The target is a bacterial protein with a thioredoxin-like fold, possibly one domain of a longer chain. The binding site combines a helix, which offers leucines and a histidine, with the exposed edge of a neighbouring β-strand. The binder is a nanobody, numbered sequentially along its chain rather than by an antibody scheme.

The target sequence: MKIQIVSPEKDAVFQTVLRSVLLAIHELQIDATVDEITKLEEVTGFPVTTYPAVYIDSKLQCEGHSLTLTDAKHFIRKALQMKNGDQNE

The starting nanobody: QVKLEESGGGLVQAGRSLRLSCAASEHLSSLGVMGWFRQAPGKERESVAVILRNPRAVSYADSVKGRFTISRDNAKKTLYLQMNSLKPEDTAVYYCAADYDFDFDYDSWGQGTQVTVSS

Predicted starting complex, target first:
Amino acid sequence: MKIQIVSPEKDAVFQTVLRSVLLAIHELQIDATVDEITKLEEVTGFPVTTYPAVYIDSKLQCEGHSLTLTDAKHFIRKALQMKNGDQNE
Amino acid sequence: QVKLEESGGGLVQAGRSLRLSCAASEHLSSLGVMGWFRQAPGKERESVAVILRNPRAVSYADSVKGRFTISRDNAKKTLYLQMNSLKPEDTAVYYCAADYDFDFDYDSWGQGTQVTVSS
Repeated sequence: MKIQIVSPEKDAVFQTVLRSVLLAIHELQIDATVDEITKLEEVTGFPVTTYPAVYIDSKLQCEGHSLTLTDAKHFIRKALQMKNGDQNE
Repeated sequence: QVKLEESGGGLVQAGRSLRLSCAASEHLSSLGVMGWFRQAPGKERESVAVILRNPRAVSYADSVKGRFTISRDNAKKTLYLQMNSLKPEDTAVYYCAADYDFDFDYDSWGQGTQVTVSS
């Protein structure tokens, strides 16, 4: 699983999102790499206009606000279900 | 409090590789979060790579993704940073840090190891 956090700035909201995602990966005990997309030339390659934006396996999950641990777990579980075709939650 | 000691820094030409090591005084399973940080002269310290107690949870700064790899060896109580395709912009003092909990308030820091990348 690849998770991308897209933001032109590493502000406090970005840091909160990063921590929530890392903790969600840890608590769900899954294999995932988190990429911080912060270089302007890379950020503009994404279609979003509000930040931070969270992509899981190239699919946009949310943008423009902070992310709680509960929400991060929710998005990761949904991504796992779509990959496996399993509806266990 | 866990003791952390970095090694493996040095002077290296751009395009070359270095491997940093961070020896811990405790089993790595007692630490919630570990990471590599760096500070260039006149700049704030920045996160480079982070790894949680579950070694599957890793993050990389954009400036190092695809070039640097964080890993750990629990048997050797050692955290690693493999640094490939080094650039002059990677020149900094590199620090190992650890947090017993998952609050990302790193409680323990090493003294740092200098990495200098020449053109």

Every structure and every effect on binding described here comes from a computer prediction, with nothing measured at the bench.

In the starting model, the nanobody's CDR2 and the framework just after it run alongside the target's strand, with V58, Y60 and D62 making backbone hydrogen bonds to the target's V34 and E36. The binder's L52, together with F102 and F104 of CDR3, covers the target's helix at R19, L22, L23 and H26. Each candidate is built on the best design so far, the incumbent, and compared with it.

The first candidate carries V58A in CDR2, and predicted binding is much weaker. The valine rests against the target's T33 while its backbone pairs with V34; with alanine, the model finds no convincing placement for the nanobody. Alanine can make the same backbone bonds, so the likelier losses are side-chain contact and valine's preference for an extended strand.

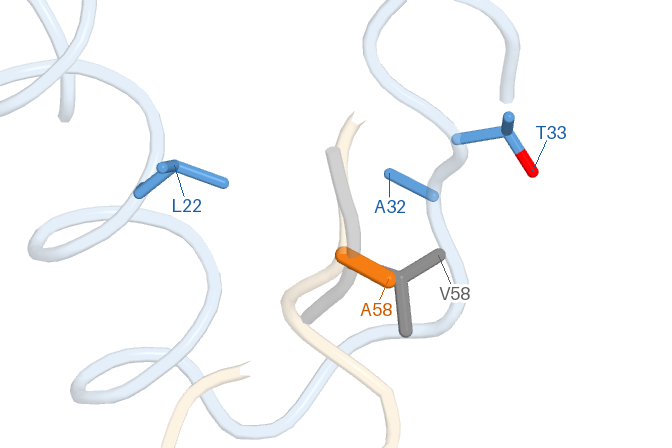
V58A near the target's L22, A32 and T33, with the old side chain in gray, the new one in orange and target residues in blue. Throughout, dashed lines are the polar contacts of just the one model drawn; a bond that most other predictions lack is treated as absent in the text.

Combining V50I and S59L in CDR2 is predicted to be highly damaging. V50 only grazes the target's L22, while S59 lies against L22 and hydrogen-bonds to E36. Both replacements add bulk and leucine removes a hydroxyl, but no reliable complex emerges to show which matters.

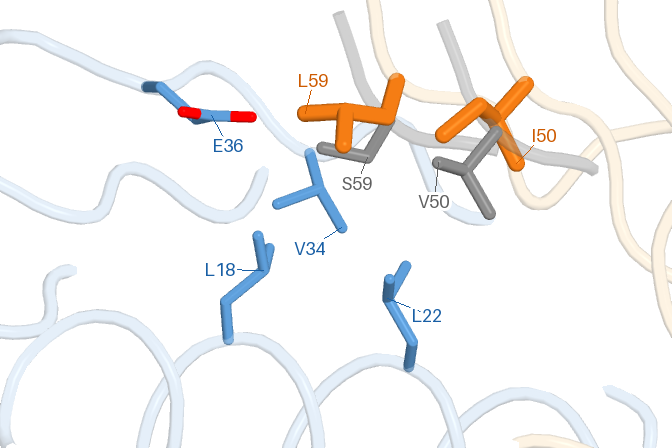
S59L and V50I with the target's L18, L22, V34 and E36.

With R56L, also in CDR2, the modelled interface deteriorates sharply. The arginine touches the target's I30 and forms a salt bridge with D31, whereas the leucine variant has no dependable binding mode. A purely hydrocarbon side chain is plausibly a poor neighbour for that exposed aspartate.

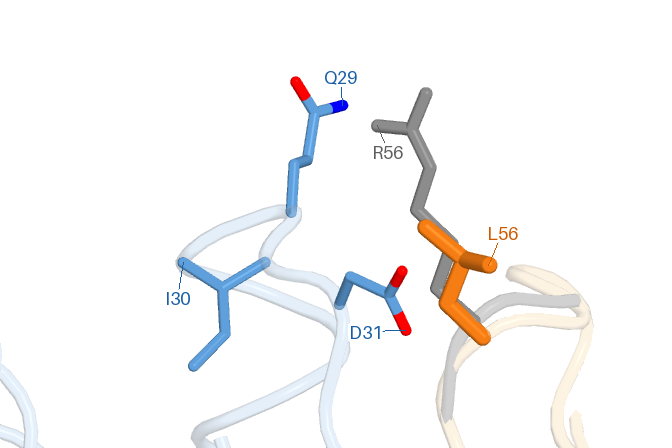
R56L beside the target's Q29, I30 and D31.

The next candidate pairs R56H with V58A, and its predicted binding is far weaker. It alters both the salt bridge to the target's D31 and the contact with T33, and cannot be placed with confidence. Since V58A does this much harm alone, we learn little about histidine.

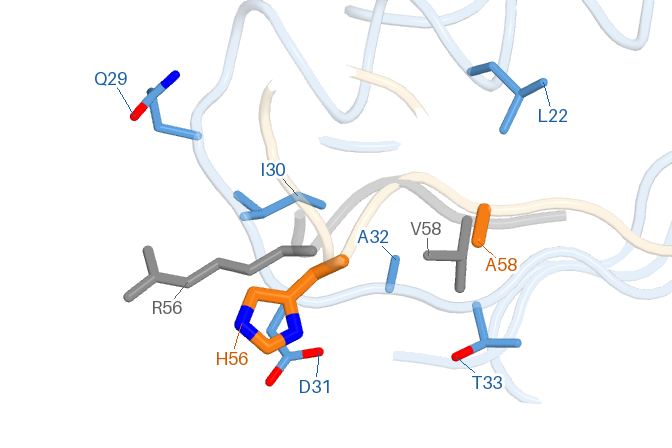
R56H and V58A with the target's L22 and the stretch from Q29 to T33.

R53I in CDR2 together with F102L in CDR3 is predicted to be severely damaging. R53 just brushes the target's H26, while the ring of F102 lies against both L23 and H26. Losing that broad aromatic surface could explain why the docking becomes uncertain, although the isoleucine may contribute too.

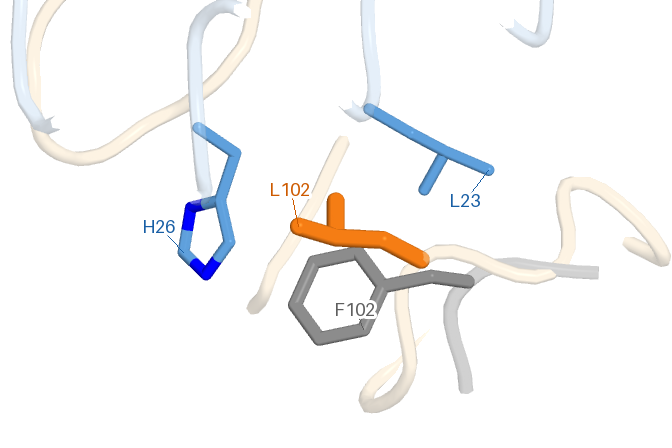
F102L next to the target's L23 and H26.

For L52M in CDR2, the modelled interface improves greatly. Methionine touches the same target residues as leucine did: L22, L23 and H26. Its unbranched, flexible chain may fit among them more comfortably and let the loop settle against the strand. Nearby, the binder's V58 gains a backbone hydrogen bond to the target's A32, while A57 loses contact with H26 and S59 gives up its hydrogen bond to E36. This candidate becomes the incumbent.

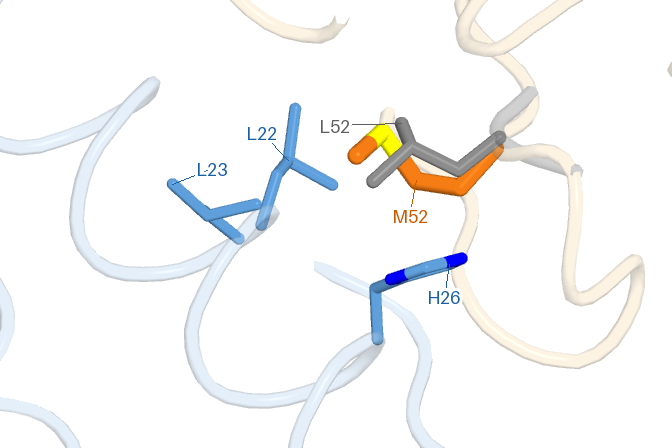
L52M among the target's L22, L23 and H26.

V58A, now on the M52 background, again makes predicted binding much weaker. Here the valine pairs with the backbones of the target's A32 and V34 and still touches T33. The alanine variant has no trustworthy arrangement on the target, so the gain at position 52 does not make up for it.

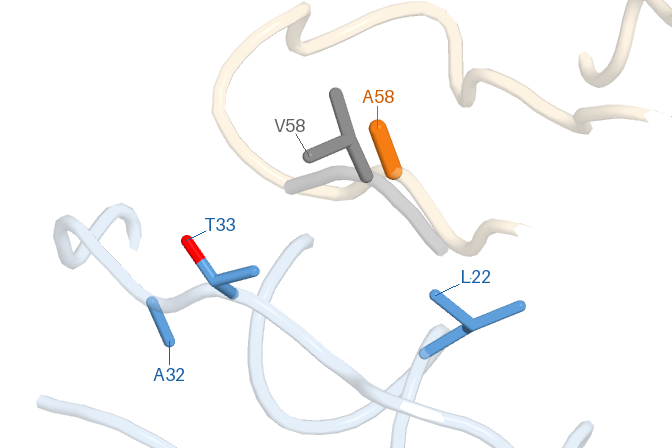
V58A with the target's L22, A32 and T33.

S59I is predicted to be very damaging. In the incumbent, the serine sits against the target's L22 and V34, where helix meets strand. Those hydrophobic neighbours might seem to suit isoleucine, yet the model cannot settle on a complex. The position may need something particular to serine, such as its compact, polar shape.

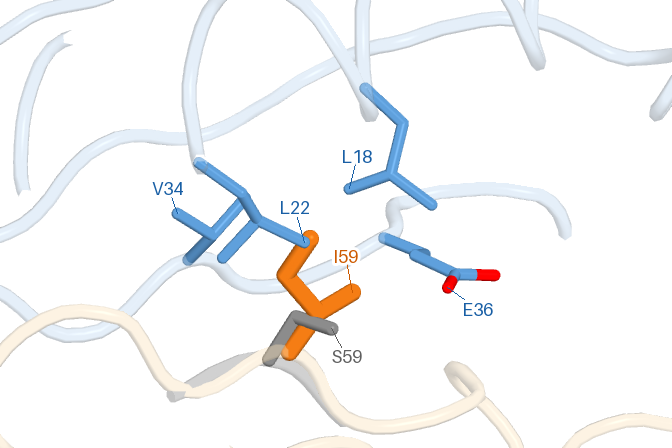
S59I, laid onto the earlier design's pose, with the target's L18, L22, V34 and E36.

When M52F and F102V come together, the modelled interface deteriorates badly. Both original residues touch the target's L23 and H26, and M52 also reaches L22. A rigid ring replaces the flexible methionine while a short valine replaces the neighbouring ring, and no credible complex results. Either mutation could spoil the fit to the helix.

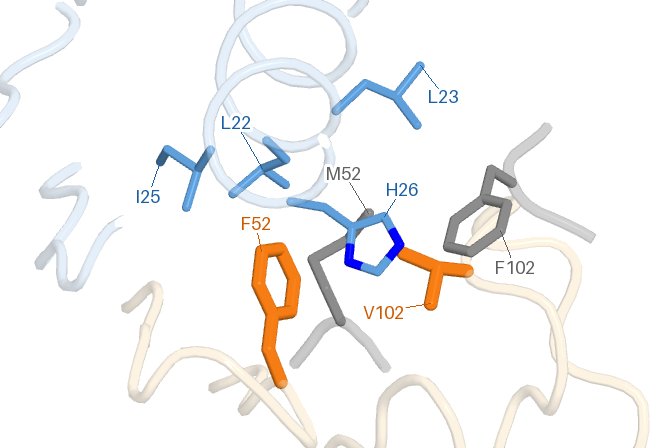
M52F and F102V against the target's L22, L23, I25 and H26.

The CDR2 pair R53S and R56H is predicted to be advantageous. Where R53 made only glancing contact with the target's H26, the short serine forms a hydrogen bond to it. H56 keeps what R56 has in the incumbent: contact with D31 and a backbone hydrogen bond to A32. The starting salt bridge is already absent at this stage, so histidine may give up little. The new bond to H26 is an appealing explanation, but neither mutation is tested alone. Both join M52 in the new incumbent.

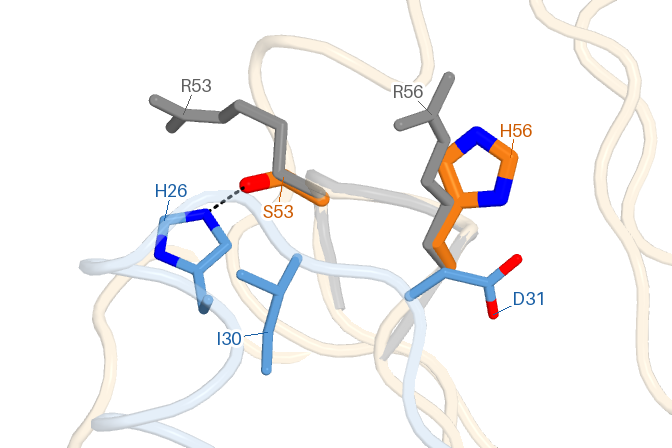
R56H and R53S with the target's H26, I30 and D31.

With V58L, predicted binding is far weaker. Leucine keeps the backbone bond to the target's V34 but loses the one to A32, along with the T33 contact. The disturbance spreads through the binder: V50 leaves L22, N54 loses its side-by-side contact with H26, and S59 trades its V34 contact for a hydrogen bond to E36. As both a smaller and a larger side chain fare poorly, valine's β-branched shape probably helps hold this strand in position.

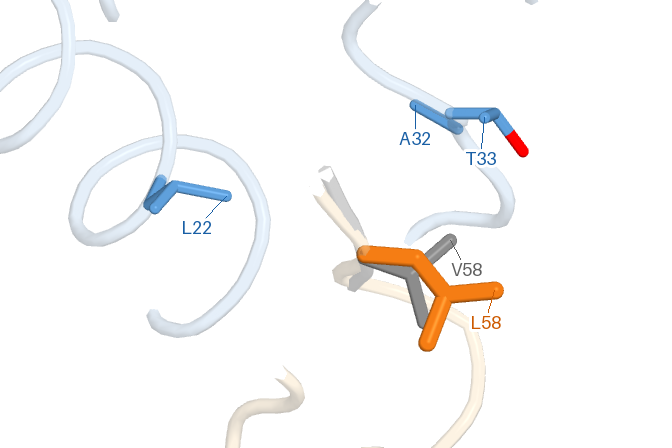
V58L near the target's L22, A32 and T33.

N54R in CDR2, combined with V58A, is predicted to be heavily damaging. N54 lies against the target's H26 and hydrogen-bonds to the backbone of I30, while V58 supports the strand pairing. The variant cannot be docked reliably, but V58A is a sufficient suspect, leaving the effect of arginine unknown.

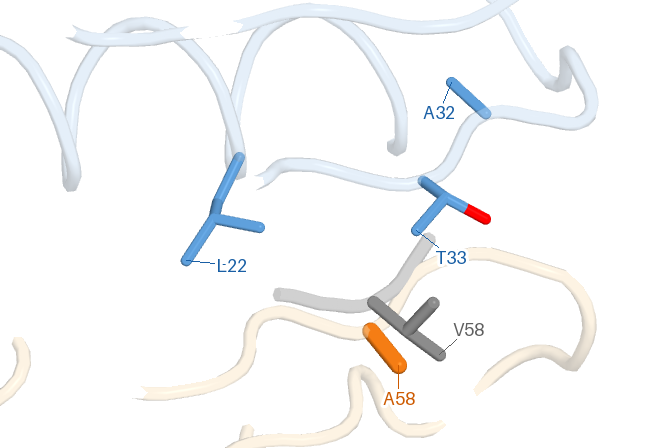
V58A beside the target's L22, A32 and T33.

The modelled interface deteriorates steeply with V50K and F104D. Both original residues touch the target's L22, and F104 also lies along R19. Aspartate could in principle pair with that arginine, but the model offers no firm placement. Surrounding a leucine with two charges is probably costly, though their effects cannot be separated.

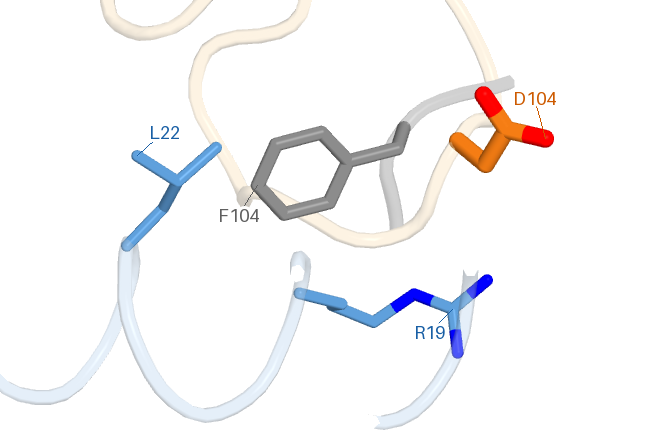
F104D with the target's R19 and L22.

H56M with F104E makes predicted binding much weaker. Methionine removes the polar ring next to the target's D31, and glutamate removes the aromatic cover over R19 and L22. The complex is too uncertain to show whether the longer acid reaches R19, or which mutation does the harm.

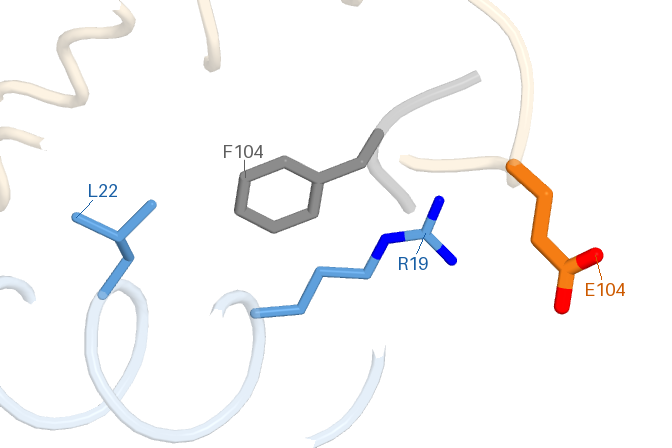
F104E, laid onto the earlier design's pose, near the target's R19 and L22.

Changing both CDR3 phenylalanines, through F102W and F104R, is predicted to be strongly damaging. Tryptophan brings a larger ring to the target's L23 and H26, and arginine puts a positive charge near R19 and L22. Crowding or charge repulsion might each account for the lack of a well-defined complex.

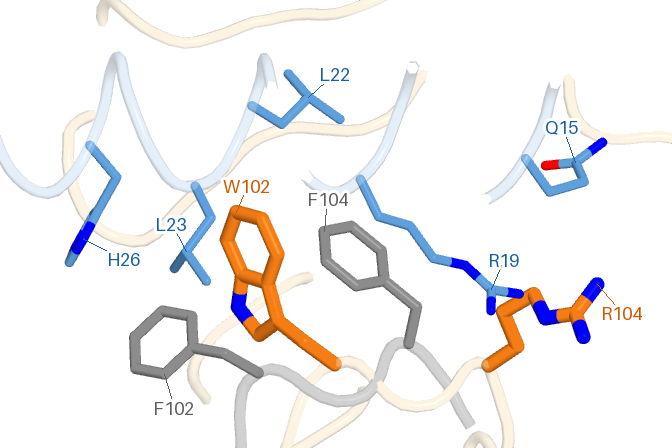
F102W and F104R, laid onto the earlier design's pose, with the target's Q15, R19, L22, L23 and H26.

With S59A, predicted binding is far weaker. Only a hydroxyl is removed from the residue touching the target's L22 and V34, yet the model no longer places the nanobody with any assurance. Crowding cannot be the cause, and the incumbent's serine makes no hydrogen bond to the target, so the contacts do not explain this result.

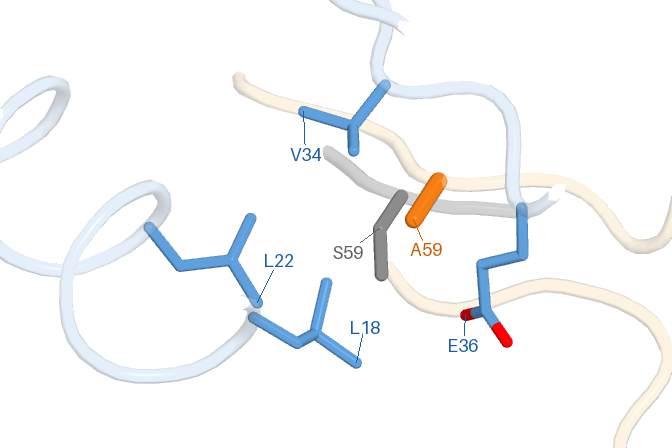
S59A with the target's L18, L22, V34 and E36.

The best design overall carries L52M, R53S and R56H. Its interface is modelled with confidence, and its predicted binding is much stronger than that of the starting nanobody.

Its sequence: QVKLEESGGGLVQAGRSLRLSCAASEHLSSLGVMGWFRQAPGKERESVAVIMSNPHAVSYADSVKGRFTISRDNAKKTLYLQMNSLKPEDTAVYYCAADYDFDFDYDSWGQGTQVTVSS

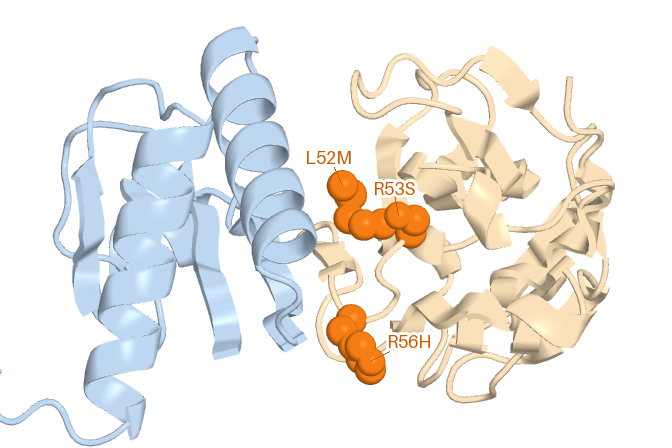
The whole final complex, with the target in pale blue, the binder in pale orange and the side chains that differ from the start as orange spheres.

For this target, the predictions favor a binder that pairs with the exposed strand while covering the adjacent helix. Along the strand, binder positions 56, 58, 60 and 62 make backbone hydrogen bonds to the target's A32, V34 and E36. Position 58 favors valine over alanine or leucine, and position 59 favors serine over alanine or isoleucine. The framework's Y60, D62 and K65, the last forming a salt bridge with the target's E42, contribute contacts but are never varied.

On the helix, the clearest preference is for flexible, hydrophobic methionine at binder position 52, against the target's L22, L23 and H26. Polar residues suit the rim in these models, with S53 bonding to H26 and H56 beside D31, though they are supported only as a pair. Phenylalanines at 102 and 104 are worth keeping, with the caveat that every replacement comes alongside another mutation. The predictions argue against charges around the target's L22, leucine beside its D31, and even modest changes of side chain at binder positions 58 and 59.